# Recognition of a UPF0311 protein by a nanobody

The target was FPZ12_023595, a UPF0311 protein from Actinomycetes; the sequence used may represent a single domain. The site lay across several strands and their adjoining loops, a surface mixing aliphatic side chains with glycines, prolines and charged groups.

Target sequence: MAAGGRRNPGAVHRPAAGFVAAHRGEGGSMTHPALALELVARLEVTIGEPIDGGDTPAGRRRVIPITGGTVAGPLLRGEVLALGADWSLLRGDGVPSVTAKYLIRTHDGVVLTVTNTGTITVGPGGASGLTTPKIEAPAGEYAWLNDAVLVGTLVPLAGGGGVSLEFHRVQAG

Starting nanobody (VHH), 115 residues: QVQLQESGGGLVQPGGSLRLSCAASGSSFSLYDMGWYRQPPGKQREWVATINSYGTTKYADSVKGRFAISRDNAKNTVYLQMNDLKPEDTAVYYCNAFSLYRFSWGQGTQVTVSS

The two are predicted to dock like this:
Amino acid sequence: MAAGGRRNPGAVHRPAAGFVAAHRGEGGSMTHPALALELVARLEVTIGEPIDGGDTPAGRRRVIPITGGTVAGPLLRGEVLALGADWSLLRGDGVPSVTAKYLIRTHDGVVLTVTNTGTITVGPGGASGLTTPKIEAPAGEYAWLNDAVLVGTLVPLAGGGGVSLEFHRVQAG
Amino acid sequence: QVQLQESGGGLVQPGGSLRLSCAASGSSFSLYDMGWYRQPPGKQREWVATINSYGTTKYADSVKGRFAISRDNAKNTVYLQMNDLKPEDTAVYYCNAFSLYRFSWGQGTQVTVSS
């Protein structure tokens, strides 16, 4: 596993052409910046036996304990701590909803808090998820995570017992 | 781990009926959401119907009112009752199970609707 640098959160690109080059009191136009994705990390999260919360007004509750895992990537590496769960909800329309909360300990000992929400799409090729992770970090080298806009993907691990995730940082172009 | 085996396919005339069965082996069947998918000749596999672990059903628009999914947790079996069959329902039908981010498929059973 390649080590990521402690001070490598990724560069912020300047917006692409189309942004007003100079501020003037007249007629300039502004456009939305192009967006790009930068890989932050790949995670493998292991899970335990689901706990059936039954049919509730919110839907069918299934709490899935998180038992550990790994974090590997260009901007973040470490381990998933054996604490937390996915408070999974099967919605009334049949869509599984993800609400996971857990901790990452970085390779250099910093504890990060992850809240990851999203939905699972079931299709001919299998199940997959799209998510919006939020990562809370203490002051220091990981503090950029507090302001990052992240998106993620989720697929089951082969053989069951966990999920594979990718977290990407959205950057303005 | 859940293993799935479909049965009940065959040749049927338009307007006829078939009942597909999917036997599941393994533990915790009652916690799985179950579904039926189909793959028409030369096309990608498409969703047909889902029944969640609590028995709530959902259907693709193309089969609503004609197909009924059900489950029997005591027998670890999910069913697809197919009525008023049409030539466009011709496909290999697959059972699937979803739980714990795991998606399992059966081997498929052929349904052919032809005069």

Residues are numbered sequentially along each chain, not by an antibody scheme. All structures and binding outcomes were estimated by computation, and none was measured. Each variant was made from, and compared with, the best design up to that point, called the parent.

## Y101K

The starting nanobody had no reliable modelled pose, so its CDR3 residue Tyr101 had no assignable partners. Per the model, lysine here probably impaired recognition of the target. The variant also lacked a dependable pose, leaving no contacts to explain the difference, and the edit was dropped.

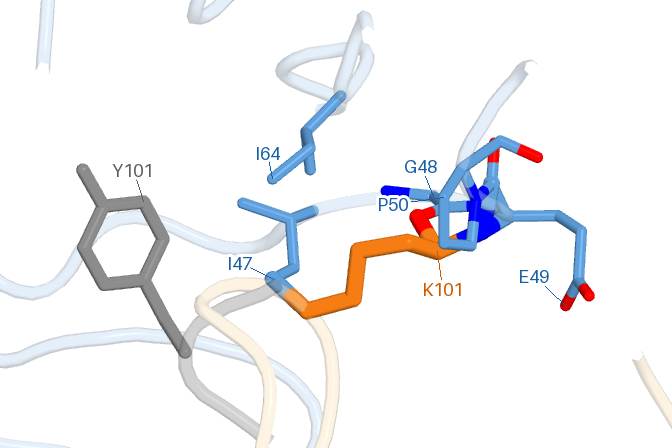
Y101K near target Ile47, Glu49, Pro50 and Ile64, with the old binder laid onto the new pose, the old side chain gray, the new one orange and target residues blue. Each close-up shows one of several predicted models, with close polar atoms joined by dashes; the description keeps to bonds found in a majority of the models.

## L100D

Neighbouring Leu100, likewise without defined contacts, was changed to aspartate. One would expect this variant to bind far more tightly than its parent. A credible pose emerged, in which Asp100 formed a salt bridge with target Arg62 and lay against target Pro50 and Ile64. The charge pair, unavailable to leucine, plausibly fixed CDR3 in place. L100D was carried forward.

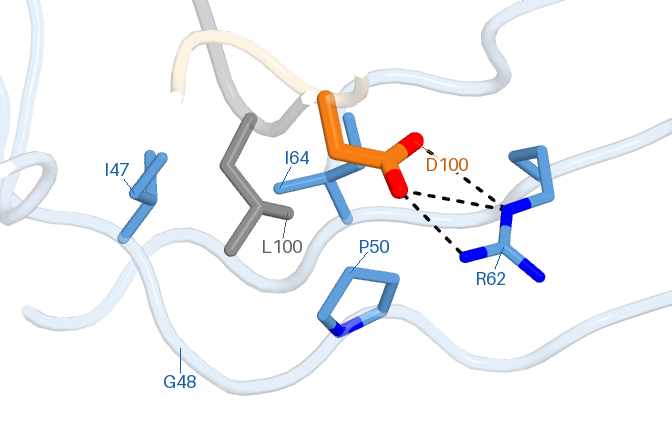
L100D with target Ile47, Pro50, Arg62 and Ile64.

## F98S

Phe98 of CDR3, which rested on target Ile120, Val122, Ala127 and Pro156, became serine. The binder ended up with much worse predicted binding and no longer settled into a clear pose. A small polar side chain presumably could not cover this nonpolar patch, so phenylalanine stayed.

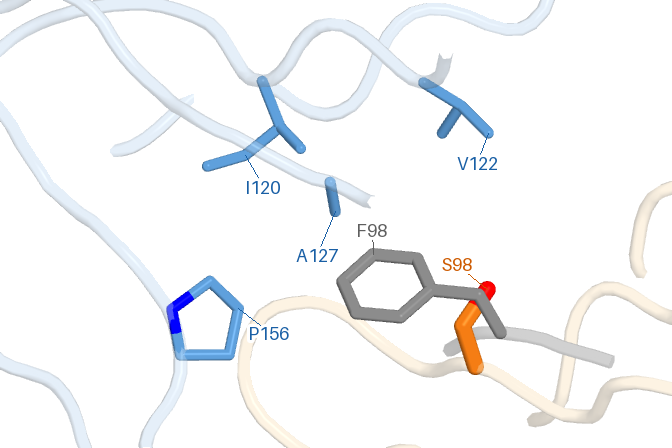
F98S with target Ile120, Val122, Ala127 and Pro156.

## Y101I

In the parent, Tyr101 lay among target Ile47, Ile64, Ile120, Leu154 and Val163 and hydrogen-bonded to target Asp86. Per the model, isoleucine probably impaired recognition severely. The pose became uncertain, and the edit was discarded. Hydrophobicity alone apparently did not suffice: isoleucine lacks both the reach of tyrosine and its hydroxyl.

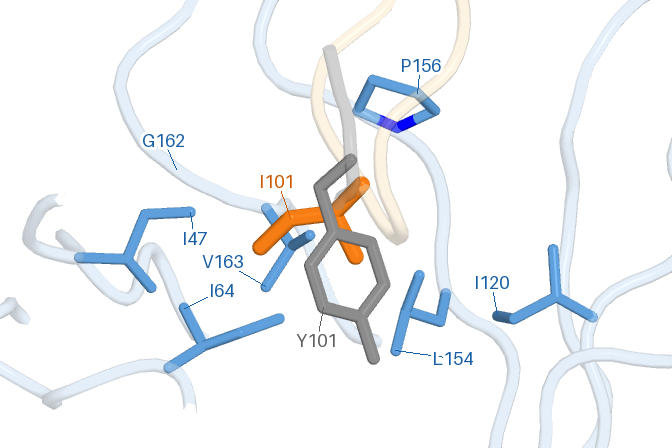
Y101I with target Ile47, Ile64, Ile120, Leu154 and Val163.

## S28T

Ser28 of CDR1, which only grazed target Arg60, became threonine. One would expect the variant to bind about as tightly as the parent. Thr28 made no persistent contact, suggesting a peripheral position, although binder Arg102 gained a salt bridge with target Glu49. The parent was retained.

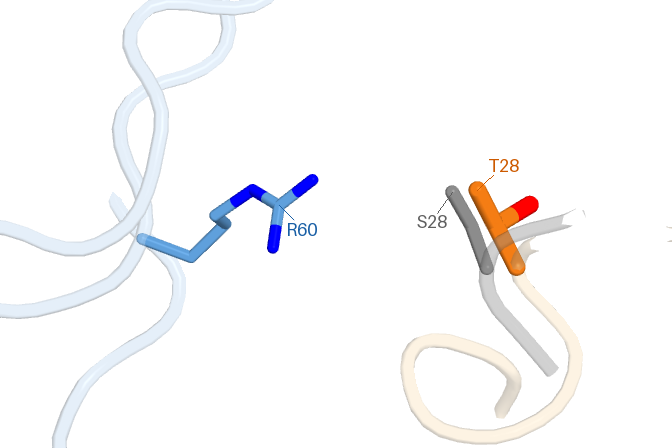
S28T with target Arg60.

## D100Y

Asp100, the partner of target Arg62, was exchanged for tyrosine. Predicted binding ended up far worse. The pose shifted, with Tyr100 meeting target Ile64, Ile120 and Val163 and hydrogen-bonding to target Asp86, all partners of binder Tyr101 in the parent. Binder Tyr37 also lost its hydrogen bond to the backbone of target Gly123. As with the original leucine, an uncharged residue seemed unable to replace the salt bridge, and aspartate was kept.

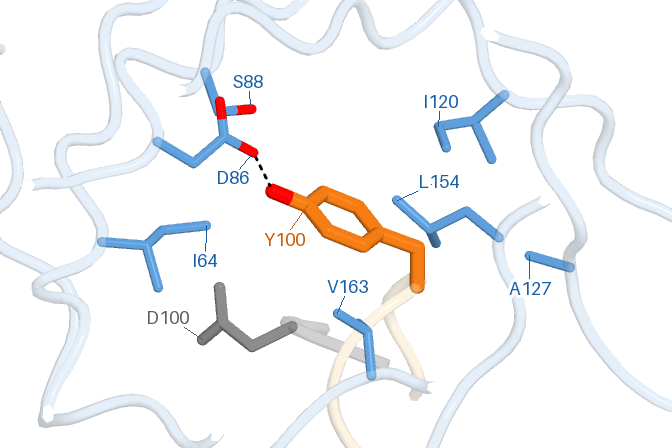
D100Y with target Ile64, Asp86, Ile120 and Val163, the old binder laid onto the new pose.

## S53L

Ser53 of CDR2 lightly brushed target Leu90 and Gly94. Per the model, leucine probably weakened recognition. Leu53 fitted against both residues, but binder Asp33 lost contact with target Val122. The local gain may have disturbed neighbouring packing, though the contacts gave no firm explanation. The edit was not kept.

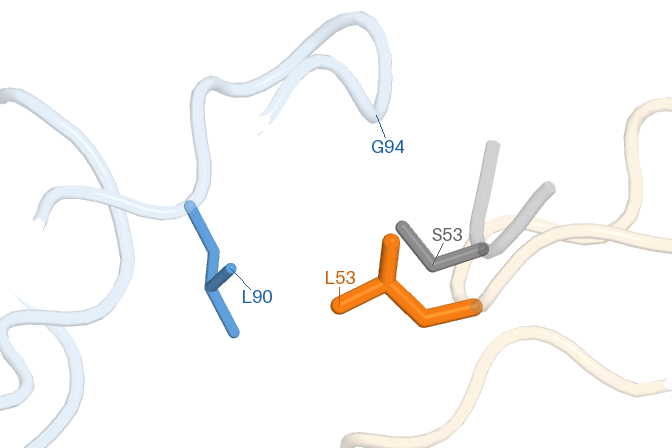
S53L with target Leu90 and Gly94.

## S99L

Ser99 of CDR3, which had no lasting contact with the target, became leucine. One would expect this variant to bind more tightly than the parent. Leu99 made only glancing contact with target Arg62, too little to explain the gain; an effect on the shape of CDR3 was possible. S99L joined L100D in the parent.

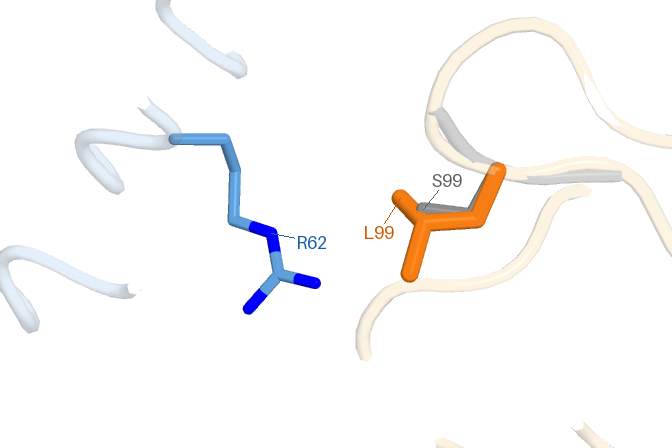
S99L with target Arg62.

## Y101V

Tyr101, still bonded to target Asp86 and now also touching target Pro156, was shortened to valine. The binder ended up binding far worse in the prediction. Val101 reached only target Leu154 and Val163, the hydrogen bond disappeared and the pose moved. Like isoleucine, valine was probably too short and lacked a polar tip. It was rejected.

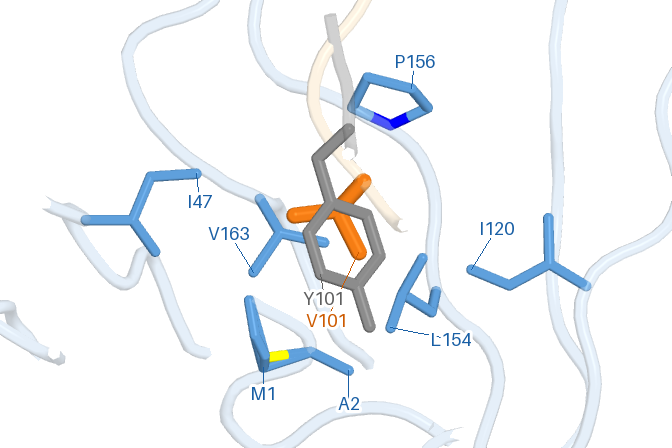
Y101V with target Ile47, Ile120, Leu154, Pro156 and Val163.

## Y54S + Y101F + R102H

This variant altered Tyr54 of CDR2, which lay on target Gly92 and Asp93; Tyr101 in its largely aliphatic pocket; and Arg102, which hydrogen-bonded to the backbone of target Gly160. Per the model, the combination probably impaired recognition greatly, and it was dropped.

In a shifted pose, Ser54 scarcely met the target and His102 lay against target Ile47. Phe101 kept target Ile120, Leu154 and Val163 but could not bond to Asp86. Loss of that hydroxyl was a plausible contributor, but no edit could be blamed individually.

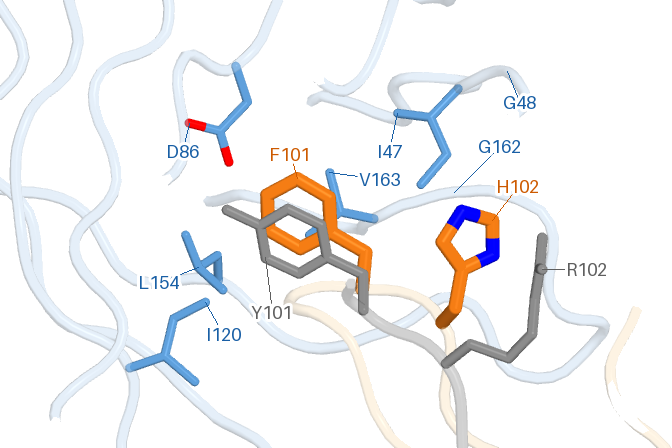
The Y101F and R102H edits with target Ile47, Asp86, Ile120, Leu154 and Val163.

## Y101H

Tyr101, with its nonpolar packing and its bond to target Asp86, was replaced by histidine. One would expect this variant to bind much more weakly than the parent. His101 kept a hydrogen bond to Asp86 and touched target Leu154 and Val163, but lost Ile47, Ile64, Ile120 and Pro156 as the pose changed. The hydrogen bond alone thus seemed insufficient without a larger, less polar ring. Tyrosine remained.

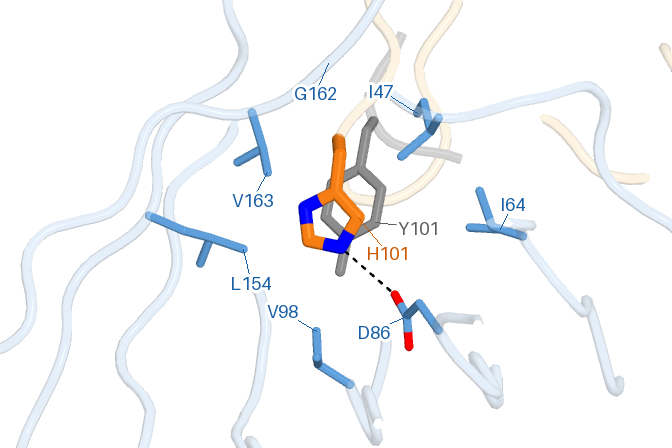
Y101H with target Ile47, Ile64, Asp86, Leu154 and Val163.

## Y54A

Tyr54, lying against the target loop at Gly92 and Asp93, was trimmed to alanine. The binder ended up with better predicted binding. Ala54 still touched Asp93, and no new contact accounted for the improvement. The ring may simply have been an awkward fit beside this loop. Y54A was carried forward.

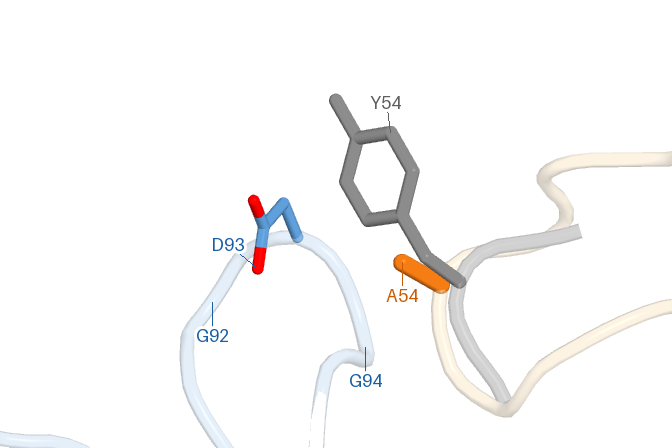
Y54A with target Gly92, Asp93 and Gly94.

## L31R + S53G + F103W

These edits changed Leu31 of CDR1, which contacted target Arg60, Arg62 and Leu90; Ser53, at the fringe of target Leu90 and Gly94; and Phe103 of CDR3, which covered target Gly126 and Ala127. Per the model, together they probably impaired recognition severely, and none was kept.

Arg31 formed a salt bridge with target Asp55 but sat close to the like charge of target Arg60. Gly53 lost touch with the target, while Trp103 added target Val122. Repulsion between the arginines was one possible cause, though it was not tested separately.

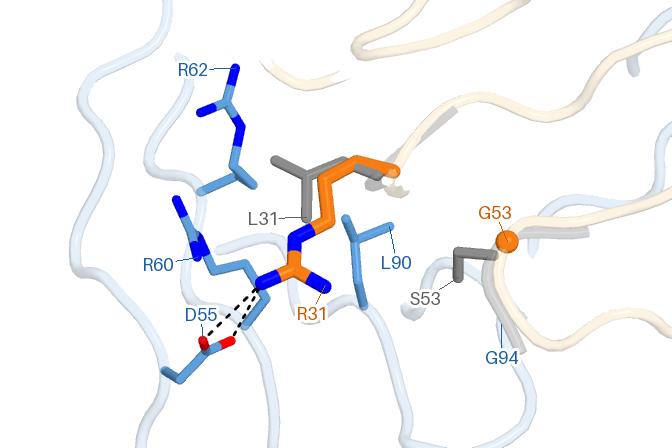
The L31R and S53G edits with target Asp55, Arg60, Arg62, Leu90 and Gly94.

## T56R

Thr56 of CDR2, in marginal contact with target Asp93, became arginine. One would expect this variant to bind about as tightly as the parent. Arg56 formed a salt bridge with Asp93, and binder Arg102 gained one with target Glu49. Charge pairs at an interface's edge often barely repay the cost of shedding water and ordering a long side chain, which may have applied here. Threonine stayed.

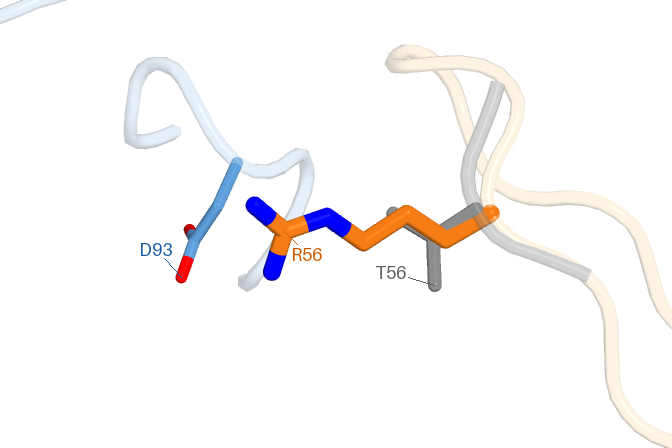
T56R with target Asp93.

## S28D + D33I + F98Y

In CDR1, Ser28 had no stable partner and Asp33 lay against target Val122; in CDR3, Phe98 covered target Ile120, Val122, Ala127 and Pro156. With the substitutions made together, predicted binding ended up better, and all were carried forward.

Ile33 contacted target Pro96 as well as Val122, putting a nonpolar side chain where a carboxylate had faced nonpolar surface. Tyr98 preserved the aromatic packing except at Pro156. Asp28 just reached target Arg62, against which binder Asp100 now also packed. Each change was chemically reasonable, but their contributions could not be separated.

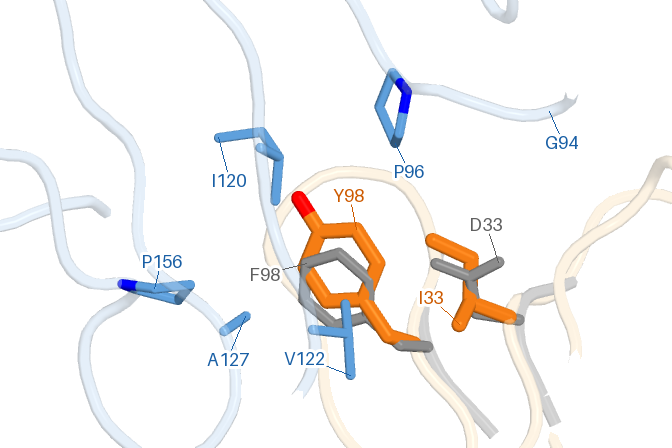
The F98Y and D33I edits with target Pro96, Ile120, Val122, Ala127 and Pro156.

## S53Y

Ser53, now only skimming target Gly94, became tyrosine. Per the model, this probably left recognition essentially unchanged. Tyr53 lay against target Leu90, Arg91, Gly94 and Pro96 and hydrogen-bonded to the backbone of Arg91 and Val95, but binder Asn52 lost its bond to the backbone of target Asp93. Gains and losses may have cancelled; as with leucine, added contact here brought no net benefit. Serine was retained.

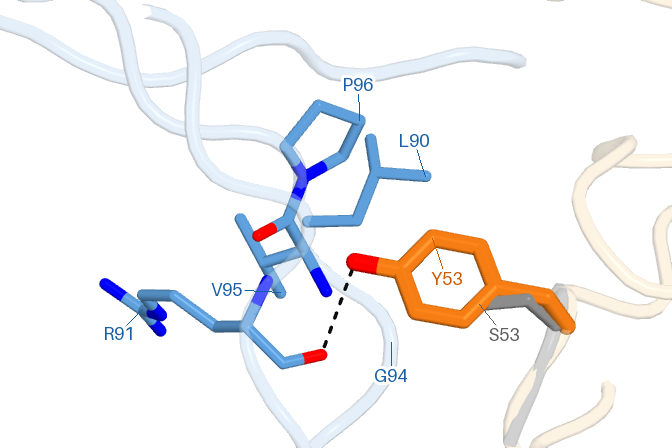
S53Y with target Leu90, Arg91, Gly94, Val95 and Pro96.

## The resulting design

The best design carried S28D + D33I + Y54A + F98Y + S99L + L100D. It had a confidently modelled interface and was predicted to bind far better than the starting nanobody.

Its sequence: QVQLQESGGGLVQPGGSLRLSCAASGSDFSLYIMGWYRQPPGKQREWVATINSAGTTKYADSVKGRFAISRDNAKNTVYLQMNDLKPEDTAVYYCNAYLDYRFSWGQGTQVTVSS

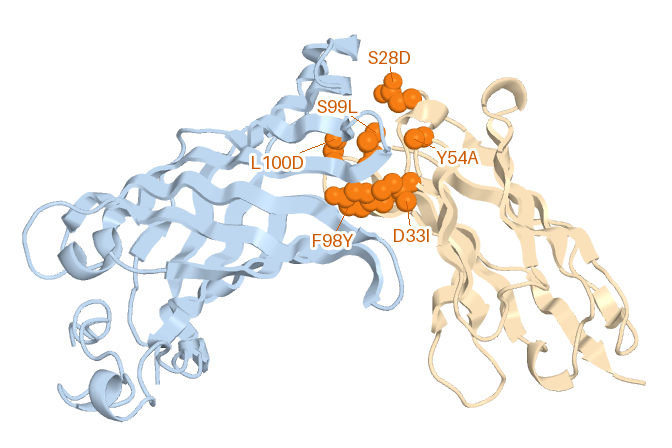
The whole complex, with the target pale blue, the binder pale orange and side chains that differ from the start as orange spheres.

## What the target asked of a binder

The predictions favored an interface carried by CDR3. Binder position 100 called for an acidic side chain paired with target Arg62. Position 101 called for tyrosine, which combined packing among target Ile47, Ile64, Ile120, Leu154, Pro156 and Val163 with a hydrogen bond to Asp86. Position 98 suited an aromatic ring over target Ile120, Val122 and Ala127.

Around this core, the favored design placed binder Leu31 on target Arg60 and Leu90, Ile33 on target Pro96 and Val122, and Phe103 on target Gly126 and Ala127. Binder Arg102 bonded to target Glu49 and Gly160, while Asn52 and framework Tyr37 bonded to the target backbone at Asp93 and Gly123, respectively. The individual worth of these contacts was not established. Alanine was preferred to tyrosine at binder position 54, and leucine to serine at 99.

The predictions disfavored replacing binder Tyr101, removing the charge at 100, stripping the ring from 98 and, less certainly, placing a positive charge beside target Arg60. Extra contacts from binder positions 53 and 56 offered no predicted advantage.